# A nanobody interface with a Trypanosoma tRNA intron endonuclease domain

The target is a tRNA intron endonuclease catalytic domain-containing protein from Trypanosoma.

Target sequence: MASGSGRGEGVGEHRPNPIVRVVGVNGPLFVCEDSSVLSKFPQMYKKDYSGPHLGVEELEYLSEFVSIEFITAEDRQYWASLRMRHEFSCRVYRHLTDKMGLFLRHGSQFGAAFIGYRDLKDHGNCLVYFGPLSQLSATAAARVAASVGKEAWVVEEFPIKATGCLSVSKIESYWGPSGQGGNSVCGDKGGKCVKKRRLSYTPIVQL

Starting nanobody, numbered sequentially along the chain: EVQLVESGGGLVQAGGSLRLSCVASGIIDDGHPMAWYRQPPGNERDWVATIKNRVSLYADSVKGRFTVSRDNAKNTLYLQMNSLEPEDTATYYCWDKRDDIWGQGTLVTVSS

Modelled complex:
Amino acid sequence: MASGSGRGEGVGEHRPNPIVRVVGVNGPLFVCEDSSVLSKFPQMYKKDYSGPHLGVEELEYLSEFVSIEFITAEDRQYWASLRMRHEFSCRVYRHLTDKMGLFLRHGSQFGAAFIGYRDLKDHGNCLVYFGPLSQLSATAAARVAASVGKEAWVVEEFPIKATGCLSVSKIESYWGPSGQGGNSVCGDKGGKCVKKRRLSYTPIVQL
Amino acid sequence: EVQLVESGGGLVQAGGSLRLSCVASGIIDDGHPMAWYRQPPGNERDWVATIKNRVSLYADSVKGRFTVSRDNAKNTLYLQMNSLEPEDTATYYCWDKRDDIWGQGTLVTVSS
């Protein structure tokens, strides 16, 4: 959660004119009017005849630099509740967009939170999962991502740091020795080397 | 705390071009939403352009003529203004939305 009590306090006479208007709700998505703002903003969900559909993460991100207007107070309150319930996904969306330079699409068809793109003209780069993942879930994520030619990324929060620092790692699945720590002495002393599926987590370093 | 200083304003004939600069005293990055506003004589301050990350937004009155950009190495926000019209006459201000800080403004006058 941001530490400040409000944005724009002390700005006297200016009016933020870039506006996104929410005209309705469709499940967890906000139905918005078409606008010049949204024509320039890459979106996670395809629009339909009722207009663009934005997730809570997109509205939270946009609220940093445009005004979000609601036709009804009920829908504004719904947004307020979703922002709280999905605080982590909103932070991940912002981090991947601002710090890692990705374009994001929803990843629900892969059981992922997002599909990440380096360039929207290319194939997606990664499937993004919220961690921590069990070994079974991480193995499944790695296999699903590999089957579609993408990397599997997991994003975790470090609870030891009160500010909610985020860690982004690539998950890889491979066959290797059964020992913890990675030191294998296969074949020594006539013992049988036992291999099993292993997971490797590699930090994704931002440049 | 970031401080902002605009420059590049002046007198220009209609159809001409100017480039405004806004230099930040502290480090700004792509995640900082920055904007240009303008205040025509005797009127309220109007939004002109906003930039955050790869998204640039423009008021309809300036779309296609004005371009906002930034150079993070120089901590500078730019507004390239082409095909200027007398209606563009105003004091132009830059704004750091995250820190809610305004520059002092630079006057642009477009004559017929």

All structures and binding effects described here are inferred by computation, and none has been measured.

## The binder's loops around target Glu64 and Phe65

The first mutant, p.Trp95Ser + p.Lys97Tyr, appears to impair predicted binding. Both swaps lie in CDR3, the third of the binder's recognition loops. Binder Trp95 rests its broad ring against target His14, whereas the much smaller serine finds no lasting partner. Binder Lys97 lies along target Glu64 and Phe65, while the tyrosine meets target Asn17 and hydrogen bonds to the backbone of Glu64.

The binder also shifts, gaining some contacts and losing others, including that of its Thr50 with target Phe65. Losing the tryptophan ring is a plausible cost, but either swap could be responsible. The starting design remains the parent sequence, the best so far and the one on which the next mutant is built.

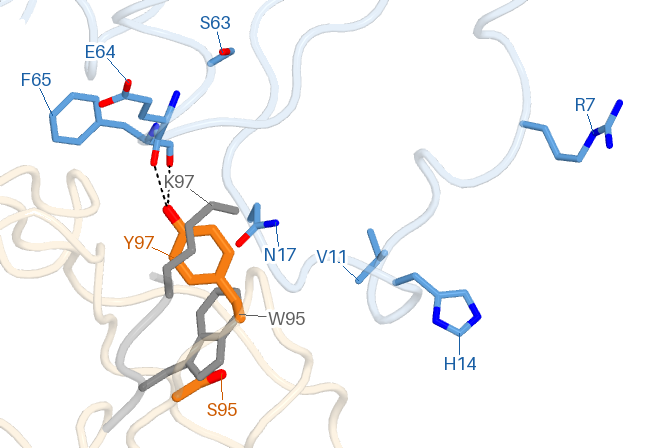
The p.Trp95Ser + p.Lys97Tyr swaps near target His14, Asn17, Glu64 and Phe65, with old side chains in gray, new ones in orange and target residues in blue. Dashes in these pictures mark polar contacts in a single prediction; only those that persist from model to model count as bonds in the text.

Carrying p.Leu57Tyr + p.Asp100Tyr, the binder is expected to attach far less firmly. In the parent sequence, Leu57 of CDR2 nestles among target Val37, Lys40 and Phe65, while Asp100 of CDR3 only grazes target Gly8. The mutant cannot be placed reliably on the target, so its contacts are unknown. A long, rigid tyrosine may fit poorly where leucine sits, although the CDR3 swap could also contribute. Neither is kept.

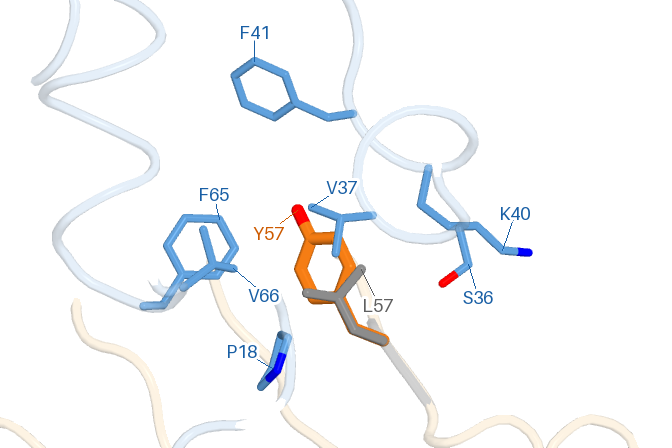
The p.Leu57Tyr swap, laid onto the parent's pose beside target Val37, Lys40 and Phe65.

The pair p.Val55Gln + p.Lys97Tyr leaves the nanobody a much weaker binder in the prediction. Binder Val55, in CDR2, and Lys97 both lean on target Phe65 in the parent sequence, so this mutant changes two of that ring's neighbors at once. No dependable bound arrangement emerges. Glutamine brings a polar amide to a hydrophobic contact, which is probably unfavorable, and both swaps are dropped.

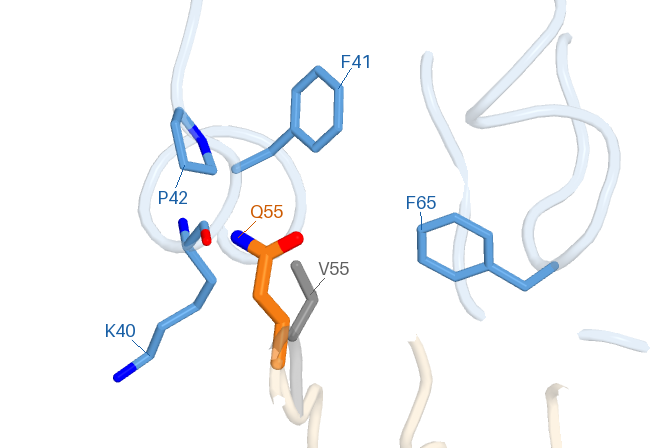
The p.Val55Gln swap, superimposed on the parent's pose near target Phe41 and Phe65.

## The CDR2 tip and the neighboring loops

With p.Asn53Ala + p.Arg54Asp, computed engagement of the target is reduced relative to the parent sequence. At the tip of CDR2, binder Asn53 hydrogen bonds to target Asp98 and the backbone of target Thr97. Binder Arg54 bonds to the backbone of target Gly101 and Leu102 and lies against target Gly101 and Phe103. Alanine keeps only a glancing touch with Asp98, and the aspartate has no steady partner.

The pose shifts, taking binder Thr50 and Lys97 off target Phe65 and bringing binder Arg98 near the similarly charged target Arg94. The tip seems to lose its hold without gaining anything comparable, and the parent sequence stays.

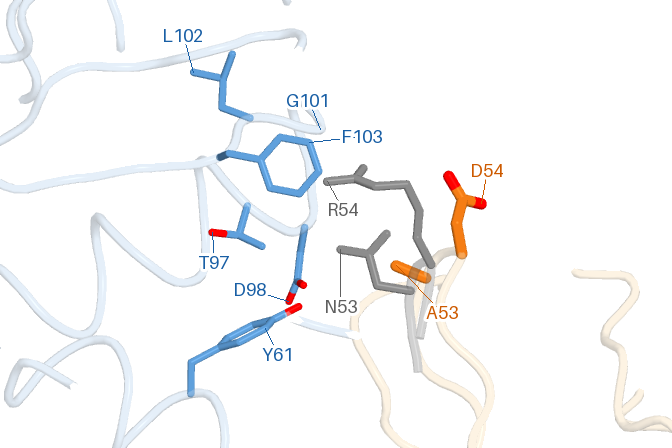
The p.Asn53Ala + p.Arg54Asp swaps beside target Thr97, Asp98, Gly101, Leu102 and Phe103.

When introduced into this binder, p.Lys97Arg + p.Asp100Val is predicted to impair binding severely. Arginine preserves the positive charge of binder Lys97, but its flat, bulky end may not fit alongside target Glu64 and Phe65. Valine removes a charge from a CDR3 position that hardly reaches the target. With no trustworthy pose for the mutant, the contacts cannot tell us which matters, and both are discarded.

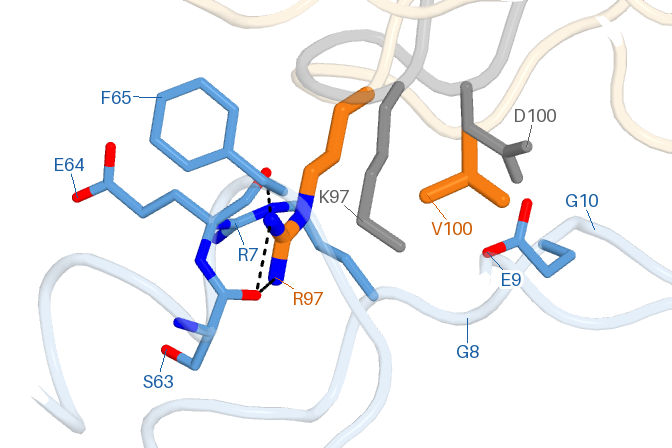
The p.Lys97Arg + p.Asp100Val swaps with target Gly8, Glu64 and Phe65.

The combination p.Pro33Asn + p.Asp100Gly makes modelled binding far weaker. Binder Pro33, in CDR1, only brushes target Glu64 and Phe65, and binder Asp100 is similarly peripheral, so their contacts do not explain why the mutant lacks a convincing pose. Proline restricts a backbone and glycine frees it, so both swaps could loosen their loops. The asparagine would also offer little hydrophobic surface in return. The parent sequence is unchanged.

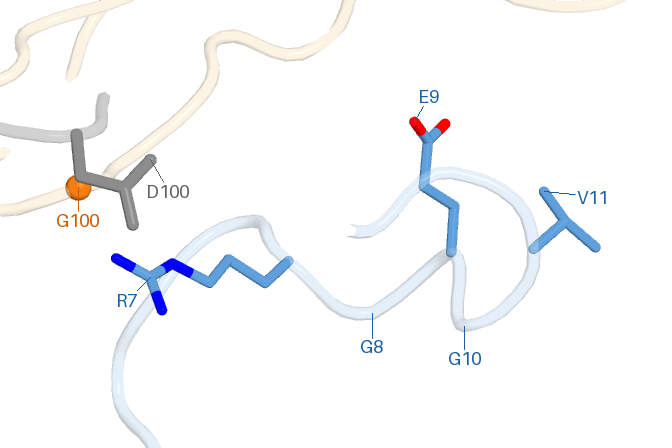
The p.Asp100Gly swap next to the target stretch from Arg7 to Val11.

The mutant p.Asn53Arg + p.Ser56Met appears to impair predicted binding greatly. Arginine replaces the small binder amide that bonds to target Thr97 and Asp98, and methionine replaces a CDR2 serine that just reaches target Lys40. An arginine near an aspartate sounds attractive, but a salt bridge needs suitable geometry as well as opposite charges. Either longer side chain may be hard to accommodate, though the complex is too uncertain to show this. Neither swap carries forward.

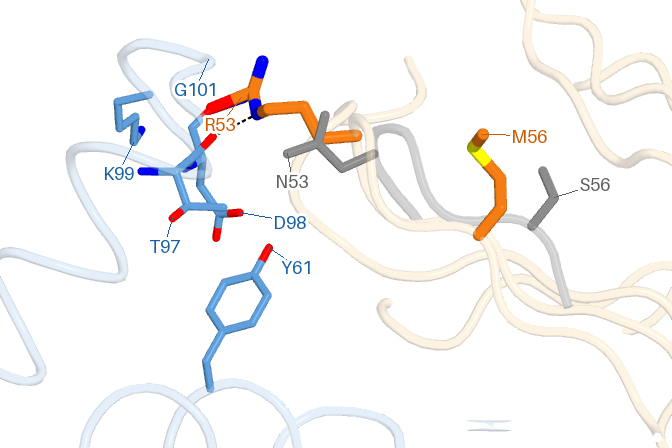
The p.Asn53Arg + p.Ser56Met swaps with target Tyr61, Thr97, Asp98 and Lys99.

## The hydrophobic face of CDR2

Carrying p.Leu57Gln + p.Lys97Leu, the binder is predicted to hold the target much less firmly. Glutamine puts a polar group where binder Leu57 meets target Val37, Lys40 and Phe65. Leucine at binder position 97 removes a positive charge from beside target Glu64. Each swap plausibly mismatches its surroundings, but there is no reliable pose in which to check, and the parent sequence is retained.

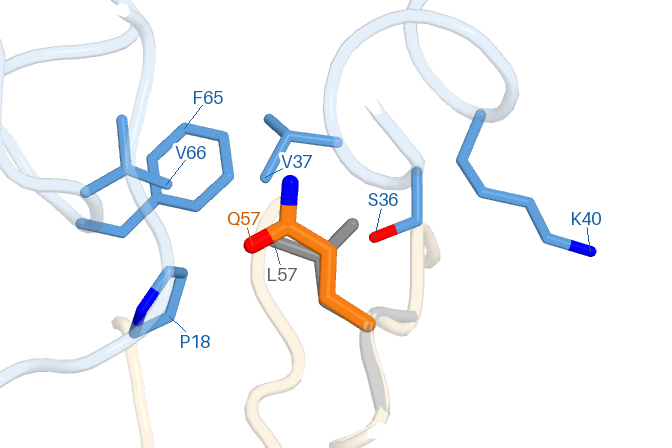
The p.Leu57Gln swap, placed on the parent's pose among target Pro18, Val37, Lys40 and Phe65.

The pair p.Thr50Val + p.Val55Gln leaves the design a far weaker predicted binder. Both original CDR2 residues touch target Phe65, and the mutant has no well-defined placement. Valine is close to threonine in shape but lacks its hydroxyl. Glutamine at binder position 55 has now accompanied a large loss with two different partners, which suggests, without proving, that this site prefers a nonpolar side chain. Both swaps are set aside.

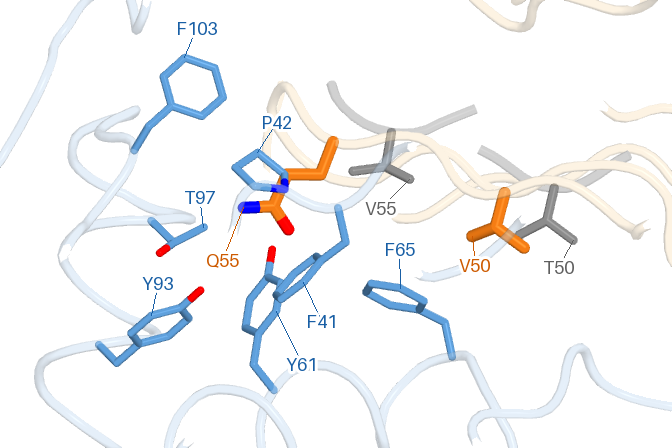
The p.Thr50Val + p.Val55Gln swaps near target Phe41, Tyr61 and Phe65.

With p.Asn53Leu + p.Val55Ile, computed engagement of the target improves on the parent sequence. Isoleucine keeps valine's branched, nonpolar character and adds one carbon, and binder Ile55 now reaches target Phe41 as well as Phe65. Binder Leu53 gives up the asparagine's hydrogen bonds and settles against target Thr97, so those bonds are evidently dispensable in this combination.

Some packing is lost, between binder Lys52 and target Glu64 and between binder Arg54 and target Gly101. Better hydrophobic burial probably outweighs this, although the credit belongs to the pair. This mutant becomes the parent sequence.

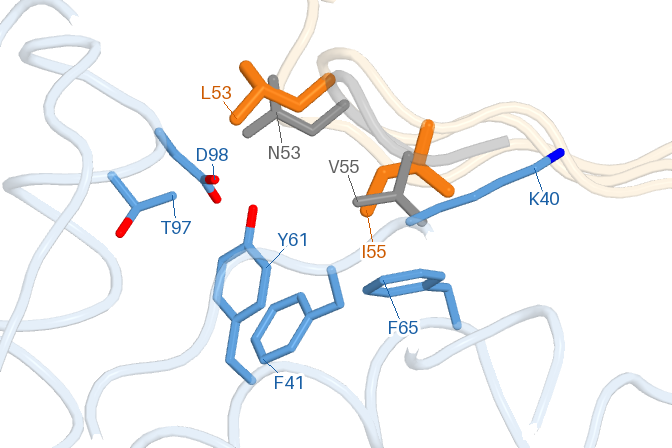
The p.Asn53Leu + p.Val55Ile swaps with target Phe41, Phe65, Thr97 and Asp98.

## CDR1 and the flank of CDR2

When introduced into this parent sequence, p.Gly31Thr + p.Ser56Thr improves predicted binding. Binder Gly31, in CDR1, scarcely touches target Asp98, and threonine supplies a side chain that rests against it. At binder position 56, serine and threonine make the same backbone hydrogen bond to target Lys40. The visible gain is therefore in CDR1, but a branched threonine might also steady the CDR2 strand. Both swaps join the parent sequence.

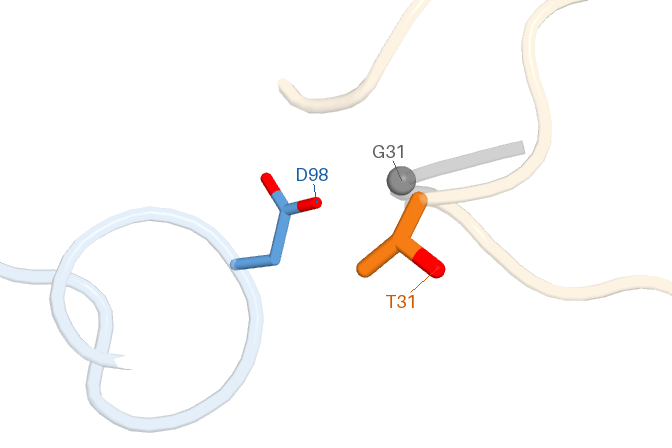
The p.Gly31Thr swap beside target Asp98.

The combination p.Arg54Gly + p.Tyr58His makes computed binding weaker. Binder Arg54 lies against target Phe103 in the parent sequence, and glycine has no side chain to replace that contact. Binder position 58 has no persistent target partner as either tyrosine or histidine. Binder Arg98 also approaches target Arg94, as in the earlier mutant lacking Arg54. Both results suggest that Arg54 is useful, though neither isolates it, and the swaps are dropped.

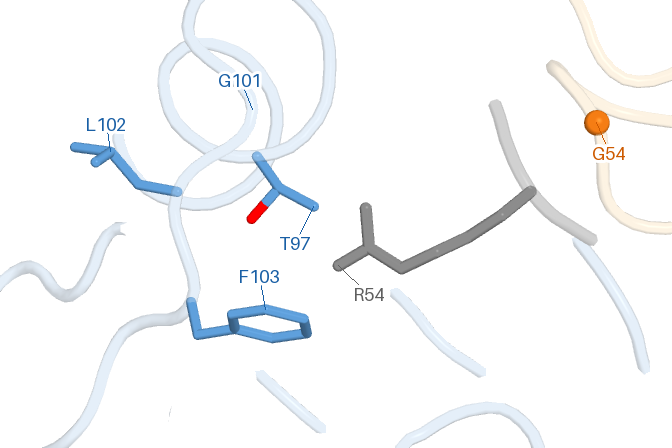
The p.Arg54Gly swap near target Thr97, Gly101, Leu102 and Phe103.

The mutant p.Leu57Phe + p.Tyr58Ile appears to impair modelled binding sharply. In the current parent sequence, Leu57 touches target Pro18, Val37 and Phe65. Phenylalanine keeps these neighbors and adds target Lys40 and Val66, while binder Ile58 makes no steady contact and binder Trp47 loses touch with target Asn17.

These contacts do not account for so large a loss. The ring may crowd the site, or Tyr58 may support the binder's own structure. Touching more residues does not guarantee a better fit, and the parent sequence stands.

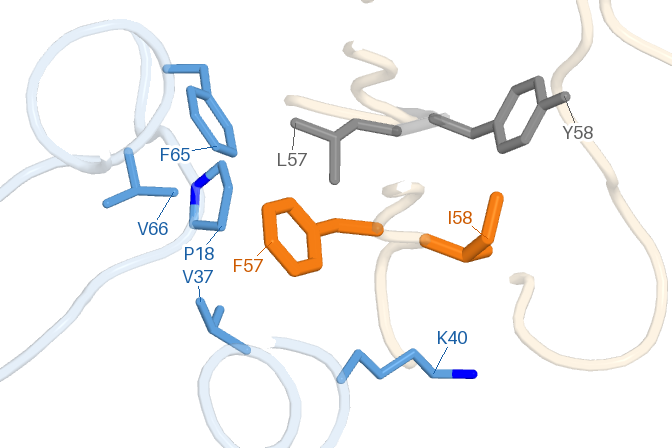
The p.Leu57Phe + p.Tyr58Ile swaps with target Pro18, Val37, Lys40, Phe65 and Val66.

Carrying p.Pro33Arg + p.Thr56Arg, the binder is expected to attach much less firmly. Binder Pro33 sits at the edge of target Glu64 and Phe65, and binder Thr56 makes its backbone bond to target Lys40. The mutant yields no credible pose. An arginine at 33 may be too bulky or polar beside the target's ring, and one at 56 may be repelled by the target's lysine. Neither is kept.

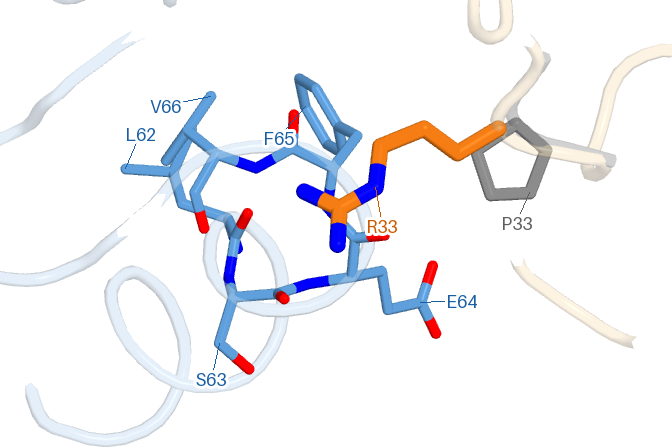
The p.Pro33Arg swap, laid onto the parent's pose near target Ser63, Glu64 and Phe65.

The pair p.Thr31Asp + p.Pro33Leu leaves the nanobody a stronger predicted binder. Binder Asp31 trades the threonine's contact with target Asp98 for a salt bridge to target Lys99. Binder Leu33 presses against target Glu64 and Phe65, which proline only skims. Unlike the asparagine and arginine tried here, leucine is wholly nonpolar, which may suit the aromatic ring.

The pose shifts as well. Binder Tyr37 gains packing with target Pro16, and binder Lys52 regains it with target Glu64. Binder Trp47 leaves target Asn17 and picks up target Val37, which binder Leu57 releases. The gain may draw on both swaps and on this resettling, and both are kept.

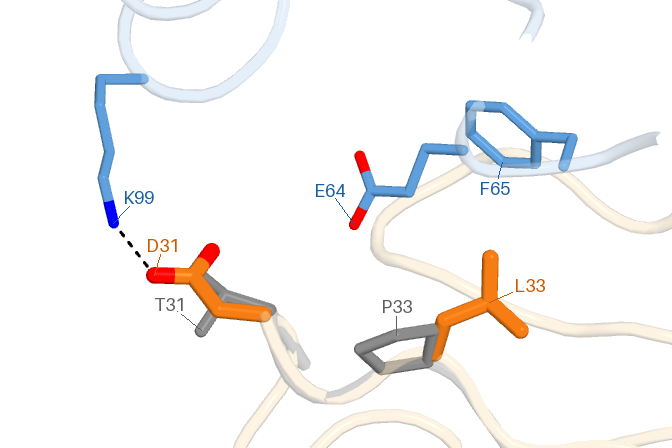
The p.Thr31Asp + p.Pro33Leu swaps beside target Glu64, Phe65 and Lys99, with the old binder laid onto the new pose.

## The interface as a whole

That last mutant is the best design overall and is predicted to bind far better than the starting nanobody, from which it differs by p.Gly31Asp + p.Pro33Leu + p.Asn53Leu + p.Val55Ile + p.Ser56Thr.

Final sequence: EVQLVESGGGLVQAGGSLRLSCVASGIIDDDHLMAWYRQPPGNERDWVATIKLRITLYADSVKGRFTVSRDNAKNTLYLQMNSLEPEDTATYYCWDKRDDIWGQGTLVTVSS

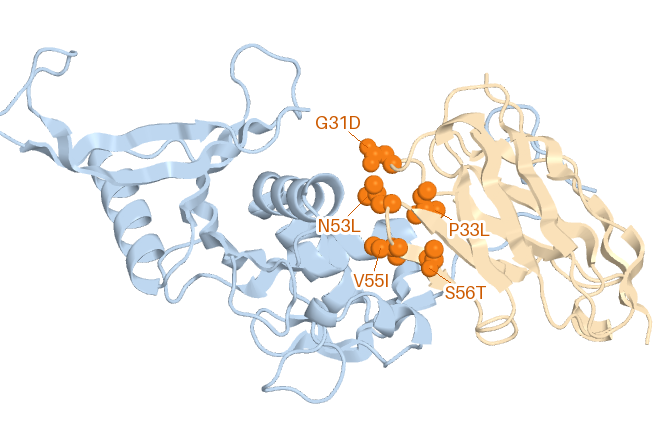
The whole final complex, with the target in pale blue, the binder in pale orange and side chains that differ from the start as orange spheres.

The predictions favor medium-sized aliphatic side chains around target Phe65. Binder Leu33, Ile55 and Leu57 provide them, with Ile55 also reaching target Phe41, while binder Leu53 lies against target Asp98. Aromatic framework residues, never swapped here, extend the interface: binder Tyr37 bonds along target Arg15 to Asn17, and binder Trp47 covers target Pro18 and Val37.

Around this center, the favored design matches charges and hydrogen bonds. Binder Asp31 pairs with target Lys99, and binder Lys52 with target Glu64 and Asp98, despite the nearby target Arg94. The long, basic binder residues Arg54 and Lys97 reach the target backbone at Thr97 and Glu64 respectively. Binder Thr56 bonds to target Lys40, and binder Asp60 to target Ser36.

Because every mutant carries two swaps, warnings about single binder positions remain inferences. The predictions disfavor glutamine at 55 or 57, aromatic rings at 57, asparagine or arginine at 33, alanine or arginine at 53, and long side chains at 56. They also favor leaving binder Arg54, Tyr58, Trp95, Lys97 and Asp100 in place, while making modest hydrophobic additions beside target Phe65.